# Substitutions in a nanobody against a plant NTF2 domain

The target is an NTF2 domain-containing protein from flowering plants (Mesangiospermae), possibly just one domain of it.

Target sequence: MEEQVETVGKAFVDHYYHLFDNDRPSLTSLYQPMSMLSFEGQRLEGTENICNKLNQLPFGQCHHAISTIDAQPSSFPGGIMVFVSGSLQLPGQDYPLRFSQMFHLIPAAEGNFFIQNDIFRLNYG

Starting nanobody (VHH): EVQLVESGGGLVQAGGSLRLFCAASGFTISDYFMAWLRQAPGKRREWVALITSRGSKLYADSVKDRFTISRDNAKNTVSLQMNSLKPEDTAIYFCARYEGFRVDLWGQGTQVTVSS

Predicted complex (target, then binder):
């Protein structure tokens, strides 16, 4: 049922942003060589490139405040599409930035879940 | 000390049913996401069903509506009810515990063989 997919999707969102905000290098465990990130239009492929990008972001000690989470099953067996909207608070900034992010989670052969696709956009407006 | 032990596998005719059990020791199963995975001969291990710490369930499309994952907190066990079994369900079935979104503990597996 869609309700069960939403529960897993919400648990993933909590896990991802906790790592991002508090232990960003540990995000490496969620990506694979076939993973792809589009970050504000810059496309990167593979665990090393993606994690280098994320760890080099000039975000410092940031905080993601989540507003909405949507999750759907994908056509990949056990795959979960997750769409997030919220606010990103950066150190030294008076107002948070609005953002949207999409994840496609896929179970791996060894039972782990990993991010196949990751799209991040700041929302202007 | 921390381990998972599967049981309940065996030989069954197509169309039949089996119930697998996974006994956990050294930790409380309701604190974790727990799953069943399977490995058919010559294939990679694939996930079958998952139960979250809050009891929500997720199934692979190939077993949806035929298999049911359940948890018994009093016995510290996870079970998999398998109905309408098919020859392609033949596999070694493994119980697994998730830490975050990665498996950190495996059982030894139990063989399920579905004859036509």

The site spans a target helix from Gln4 to His15, the area around Ser29, and strands and loops including Gly78 and Pro107 to Phe113. Numbering is sequential along each chain, not by an antibody scheme.

All structures and binding changes here are computed predictions, not experimental observations. Each mutant is built on and compared with the template, the best design so far. Substitutions are always in the nanobody.

## 1. p.Ser56Ala + p.Lys57Thr + p.Val103Ile

In CDR2, Ser56 touches target Gln4 and hydrogen-bonds to Thr7, while Lys57 makes a backbone hydrogen bond with Gln4. In CDR3, Val103 rests on target Gly111 and bonds through its backbone to Asn112. What does replacing them do?

Prediction: Binding is improved, and this mutant becomes the template. Ala56 keeps its packing without the hydrogen bond, and Thr57 only grazes Gln4. Ile103 retains valine's contacts and may cover Gly111 better, though no substitution is isolated.

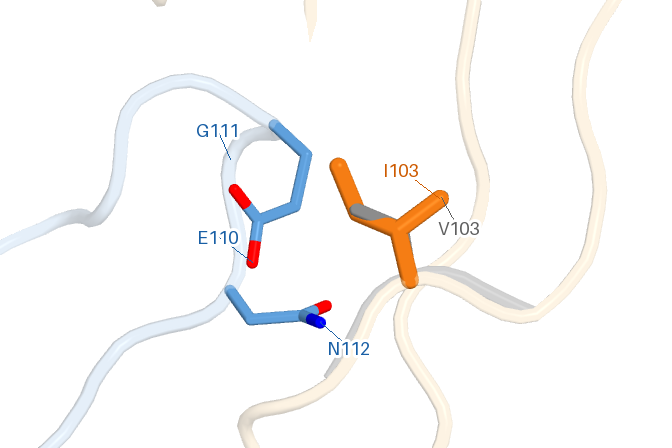
p.Val103Ile near target Gly111 and Asn112, with the old side chain gray, the new one orange and target residues blue. Dashes in these pictures mark polar contacts in a single prediction; the description keeps to bonds found in a majority of the models.

## 2. p.Tyr98Ser + p.Gly100Ser

In CDR3, Tyr98 lies against target Gly111 and Phe113 and hydrogen-bonds to the Gly111 backbone. Gly100 brushes target His15. How do two serines fare?

Prediction: Affinity is expected to fall sharply. No reliable pose emerges. Serine probably cannot replace the ring's reach, although losing glycine's flexibility could also matter.

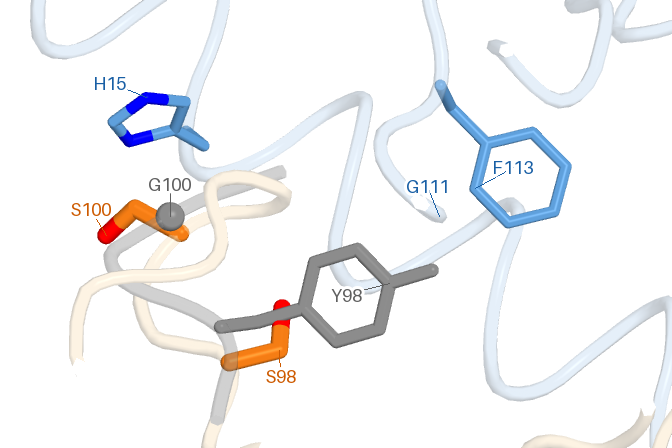
p.Tyr98Ser + p.Gly100Ser with target His15, Gly111 and Phe113.

## 3. p.Thr57Phe + p.Tyr98Thr + p.Gly100Asp

Thr57 and Gly100 skim target Gln4 and His15 respectively, while Tyr98 meets Gly111 and Phe113. What follows from changing all three?

Prediction: Binding is greatly reduced, and the complex cannot be modelled with confidence. Losing tyrosine is again a plausible cause, but added bulk at 57 or charge at 100 may contribute.

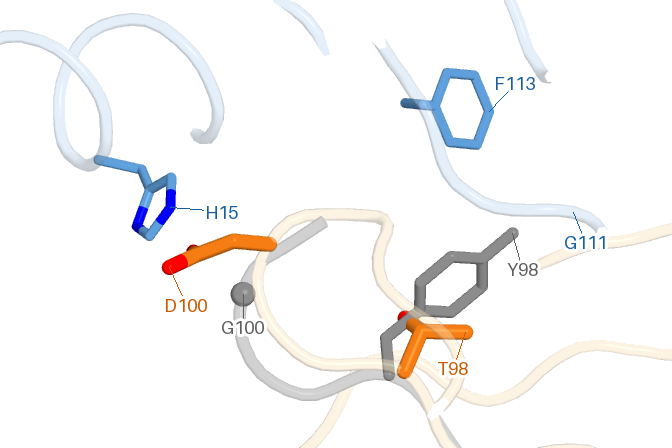
p.Gly100Asp and p.Tyr98Thr overlaid on the template's pose, near target His15, Gly111 and Phe113.

## 4. p.Ser53Asp + p.Arg54Lys

Neither Ser53 nor Arg54, both in CDR2, touches the target consistently. Does exchanging them matter?

Prediction: The pair is expected to enhance affinity and joins the template. Neither new residue makes steady contact, though framework Trp47 now reaches target Gly111. The loop may settle differently, but local contacts do not explain the gain.

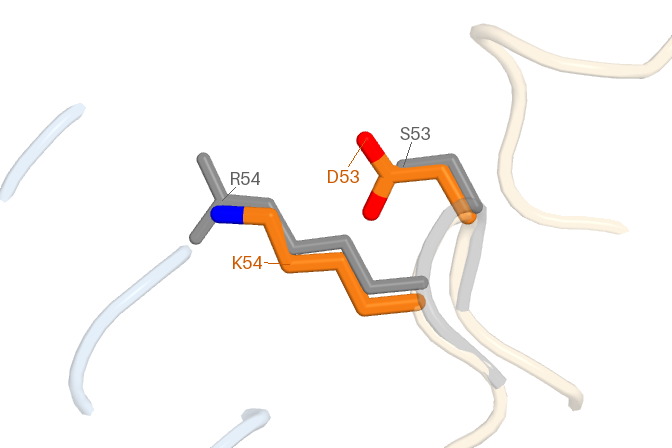
p.Arg54Lys and p.Ser53Asp, with no target residue near enough to draw.

## 5. p.Gly55Ser + p.Leu58Ala

In CDR2, Gly55 grazes target Gln4, and Leu58 sits against Val5 and Val8. What happens with serine and alanine here?

Prediction: Binding is strongly reduced. Ser55 has no steady contact, and Ala58 leaves the valines and only brushes Gln4. Binder Leu37, Ala56 and Arg102 also lose packing, while Trp106 gains target Glu110. Alanine is probably too short for this hydrophobic patch, and serine may distort the turn.

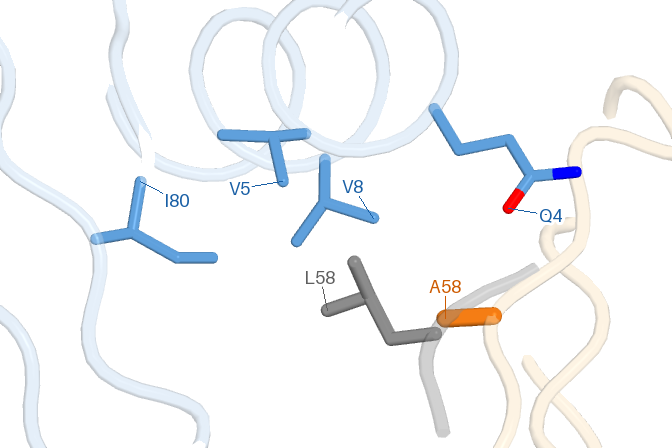
p.Leu58Ala beside target Gln4, Val5, Val8 and Ile80.

## 6. p.Tyr98Trp + p.Arg102His

Tyr98 bonds to target Gly111. Arg102, also in CDR3, lies along target Ser29 and Asn112 and hydrogen-bonds to the Ser29 backbone. What is the effect of tryptophan and histidine?

Prediction: A large loss of affinity is expected, with no dependable pose. Tryptophan is aromatic but bulkier and lacks tyrosine's hydroxyl, so it may fit poorly. Histidine's share is unknown.

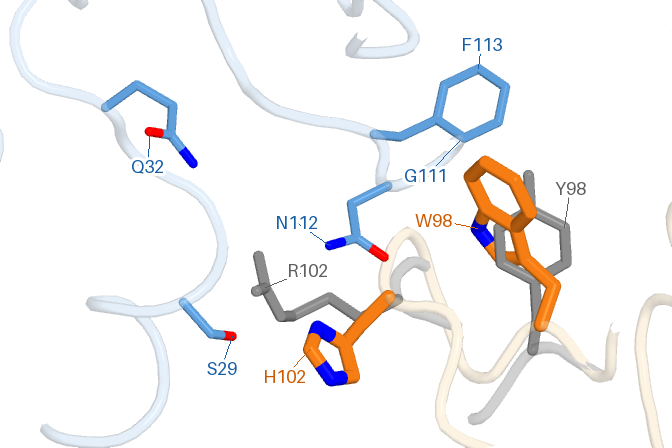
p.Tyr98Trp + p.Arg102His overlaid on the template's pose, near target Ser29, Gly111, Asn112 and Phe113.

## 7. p.Arg102Gln

Arg102 brings a positive charge to target Ser29 and Asn112. How does neutral glutamine compare?

Prediction: Binding is essentially unchanged, and the template stays. Gln102 hydrogen-bonds to Asn112 and to the backbones of Ser29 and Phe113, but no longer packs against Ser29. The charge seems dispensable, and the new bonds may merely replace bonds to water.

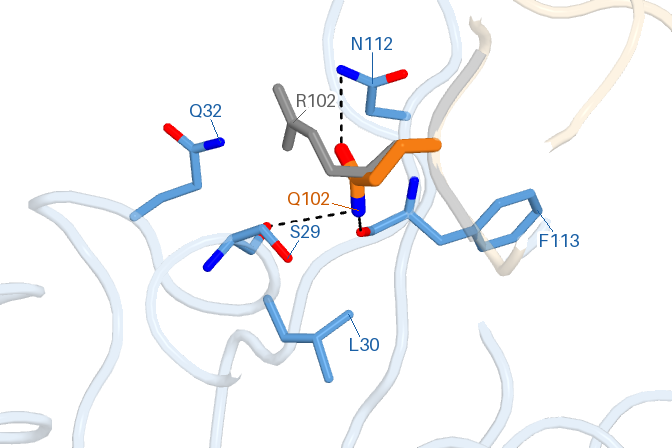
p.Arg102Gln among target Ser29, Asn112 and Phe113.

## 8. p.Lys54Arg + p.Ala56Ser + p.Ile103Val

Lys54 has no steady contact, Ala56 touches target Gln4 and Thr7, and Ile103 covers Gly111. What does restoring the starting residues do?

Prediction: The reversal is expected to reduce affinity. Arg54 stays clear of the target, Ser56 loses Gln4, and Val103 keeps the same partners. Framework Leu37 and Trp47 lose target Glu110 and Gly111 respectively. Looser packing is a likely cause, but cannot be pinned on one substitution.

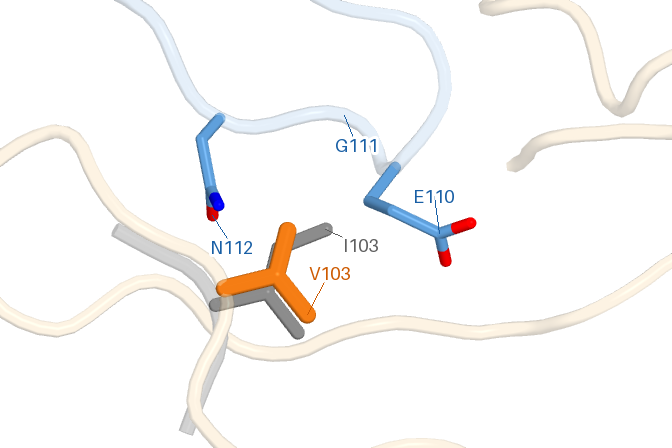
p.Ile103Val next to target Glu110, Gly111 and Asn112.

## 9. p.Leu58Trp + p.Gly100Gln + p.Arg102Met

Leu58 meets target Val5 and Val8, Gly100 brushes His15, and Arg102 contacts Ser29 and Asn112. How does this combination fare?

Prediction: Binding is much reduced, and the nanobody's placement becomes uncertain. Tryptophan may crowd the helix, or glutamine may strain CDR3. Methionine's effect cannot be separated.

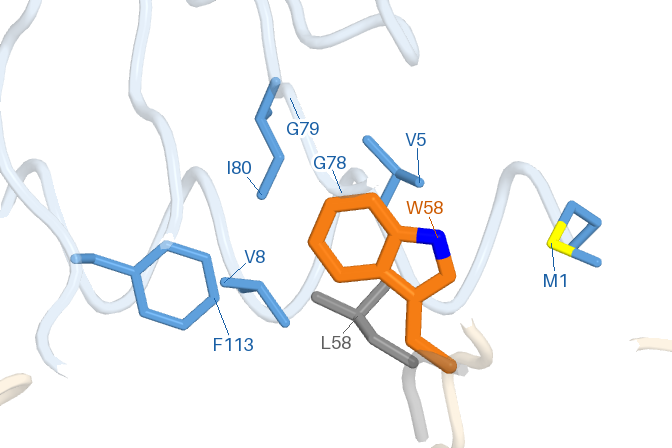
p.Leu58Trp near target Val5, Val8, Ile80 and Phe113.

## 10. p.Thr52Ser

Thr52 in CDR2 lightly touches target Thr7 and Val8. What does removing its methyl group do?

Prediction: Binding is improved, so Ser52 enters the template. It grazes only Thr7, and binder Leu58 loses target Val5. These contacts do not account for the gain; perhaps the unbranched side chain lets the loop sit more easily.

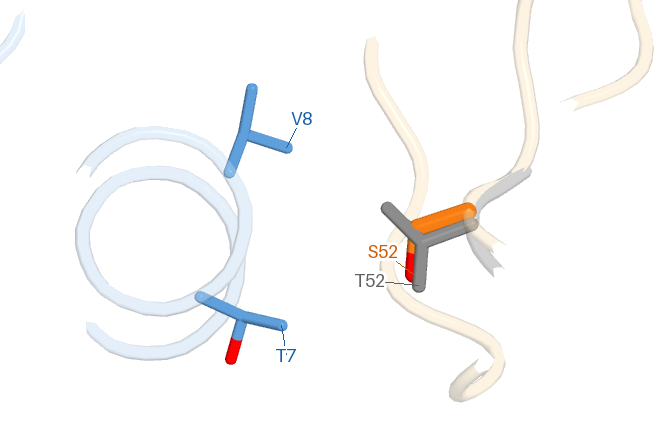
p.Thr52Ser facing target Thr7 and Val8.

## 11. p.Leu58Phe + p.Tyr98Trp

Leu58 now rests on target Val8, and Tyr98 on Gly111 and Phe113. What comes of enlarging both?

Prediction: Affinity is expected to drop steeply, and no trustworthy pose is found. Trp98 recurs from mutant 6, which casts suspicion on it, although Phe58 may also be too bulky.

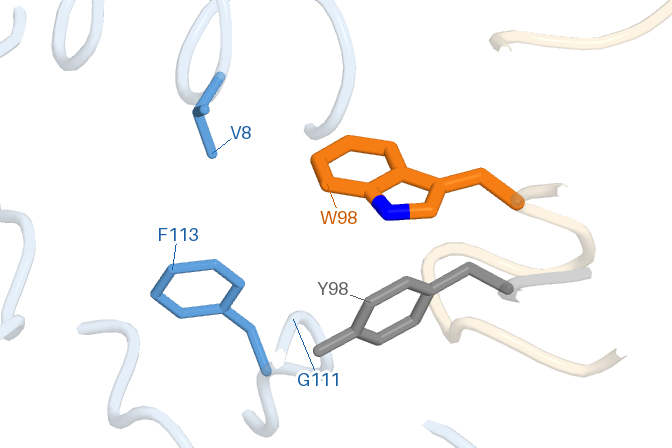
p.Tyr98Trp with target Val8, Gly111 and Phe113.

## 12. p.Leu50Pro + p.Arg102Ile

Leu50 in CDR2 contacts target Phe113, and Arg102 hydrogen-bonds to the Ser29 backbone. How do proline and isoleucine perform?

Prediction: Together they are expected to enhance affinity, and both are carried forward. Pro50 keeps Phe113, which binder Leu58 now reaches too. Ile102 lies against Ser29 and Asn112 without the hydrogen bond. Compact proline may make room around Phe113, and isoleucine may be easier to bury than arginine, but their contributions are not separated.

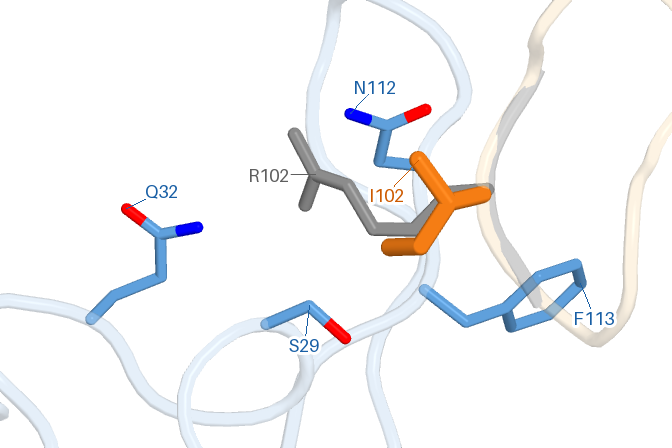
p.Arg102Ile beside target Ser29, Asn112 and Phe113.

## 13. p.Tyr98Lys + p.Ile103Arg

Tyr98 and Ile103 both lie against target Gly111. What happens when both become positively charged?

Prediction: Binding is severely reduced, with no well-defined complex. Long, charged side chains probably suit this close packing poorly, even with target Glu110 nearby.

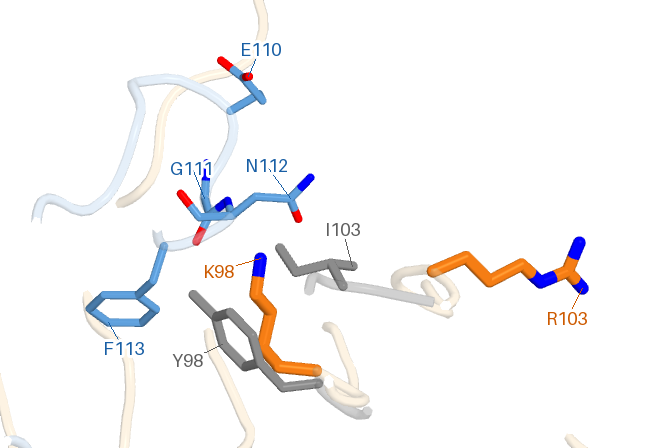
p.Tyr98Lys + p.Ile103Arg overlaid on the template's pose, near target Glu110 to Phe113.

## 14. p.Ile103Ala

Ile103 covers target Gly111 and makes a backbone hydrogen bond with Asn112. How does alanine compare?

Prediction: This one substitution is expected to reduce affinity greatly, and the pose becomes unreliable. Alanine could still make the backbone bond, so the side chain's hydrophobic bulk appears to matter, perhaps also by supporting CDR3.

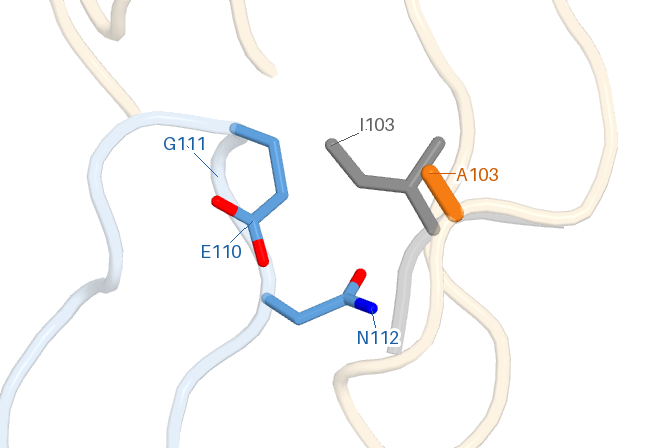
p.Ile103Ala overlaid on the template's pose, near target Glu110, Gly111 and Asn112.

## 15. p.Ile102Gln + p.Ile103Val

Ile102 touches target Ser29 and Asn112, and Ile103 touches Gly111. What do glutamine and valine give together?

Prediction: Binding is strongly reduced. Gln102 forms the hydrogen bonds seen in mutant 7, and Val103 keeps isoleucine's partners. Binder Arg45 gains a salt bridge with target Glu110, and Leu37 and Phe101 gain packing. However, Trp47 loses its packing and backbone bond with target Ala109, and Leu58 loses Phe113. The new contacts apparently cannot offset these losses.

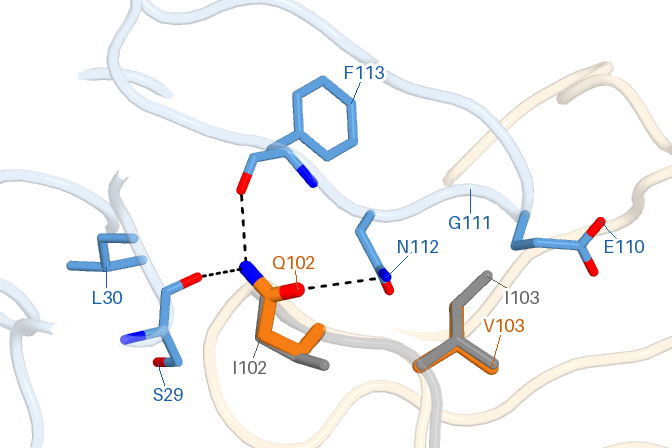
p.Ile102Gln + p.Ile103Val with target Ser29 and Glu110 to Phe113.

## 16. p.Ser52Gly + p.Leu58Asp

Ser52 skims target Thr7, and Leu58 leans on Phe113. What is the effect of glycine and aspartate?

Prediction: A large fall in affinity is expected, with no convincing pose. Aspartate would put a charge against a hydrophobic patch, and glycine may loosen CDR2.

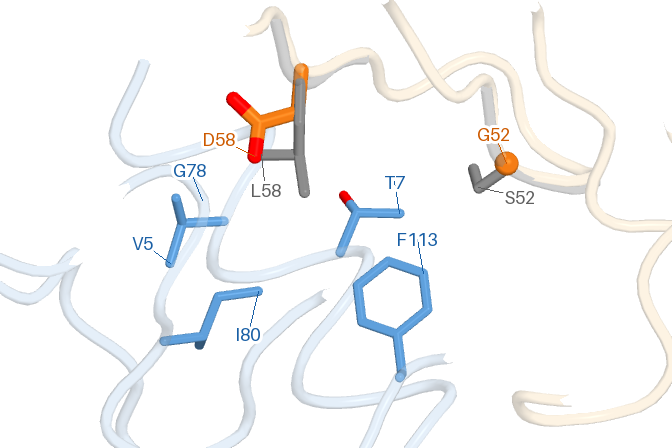
p.Leu58Asp and p.Ser52Gly overlaid on the template's pose, near target Val5, Thr7, Ile80 and Phe113.

## 17. p.Pro50Thr + p.Tyr98Phe

Pro50 and Tyr98 both touch target Phe113, and Tyr98 also bonds to the Gly111 backbone. How do threonine and phenylalanine fare?

Prediction: Binding is greatly reduced, and the nanobody cannot be placed reliably. Phenylalanine keeps the ring, suggesting that tyrosine's hydroxyl matters, although polar threonine beside Phe113 could also be responsible.

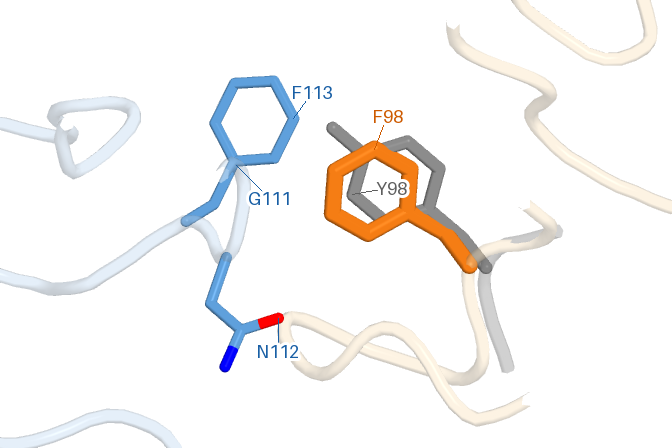
p.Tyr98Phe overlaid on the template's pose, near target Gly111, Asn112 and Phe113.

## The resulting design

Mutant 12 is the best overall. Its interface is modelled confidently, and its predicted binding is much improved over the start. It carries p.Leu50Pro + p.Thr52Ser + p.Ser53Asp + p.Arg54Lys + p.Ser56Ala + p.Lys57Thr + p.Arg102Ile + p.Val103Ile.

Final sequence: EVQLVESGGGLVQAGGSLRLFCAASGFTISDYFMAWLRQAPGKRREWVAPISDKGATLYADSVKDRFTISRDNAKNTVSLQMNSLKPEDTAIYFCARYEGFIIDLWGQGTQVTVSS

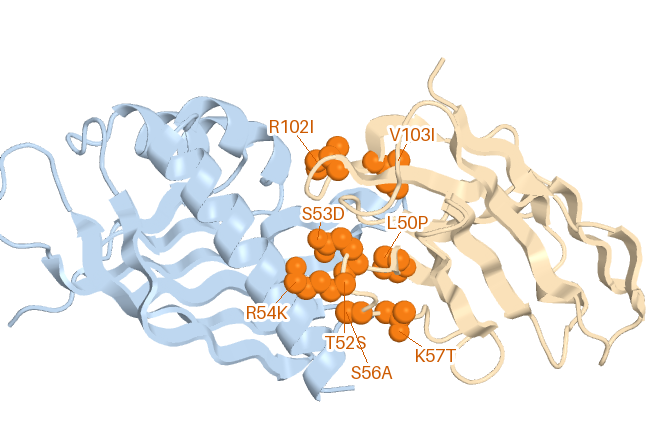
The whole final complex, with the target pale blue, the binder pale orange and side chains that differ from the start as orange spheres.

## What this target wants from a binder

The predictions favor hydrophobic packing around target Gly111 to Phe113, aligned by hydrogen bonds involving the backbone. In CDR3, that means isoleucine at 103 and tyrosine at 98, although Tyr98 is never changed alone. Position 102 is more tolerant: arginine and glutamine perform alike, and isoleucine features in the best design.

In CDR2, the models favor Pro50 and a medium-sized aliphatic Leu58 against target Phe113, and small Ser52 and Ala56 by the helix. Asp53, Lys54 and Thr57 also arrive with gains, but only Ser52 is isolated.

Binder Phe101 packs against target Ala11, Phe12, His15 and Phe113, pairing backbones with the last. Phe33 meets target Ala11, and Trp47 meets Pro77, Gly78, Pro107 and Ala109. These aromatics are never varied, so their importance is inferred from structure.

The predictions argue against shrinking Ile103 and, from combined substitutions only, against replacing Tyr98, Leu58, Gly55 or Gly100, or putting charge at 58, 98 or 103. They do not favor trading hydrophobic packing for extra hydrogen bonds or a salt bridge.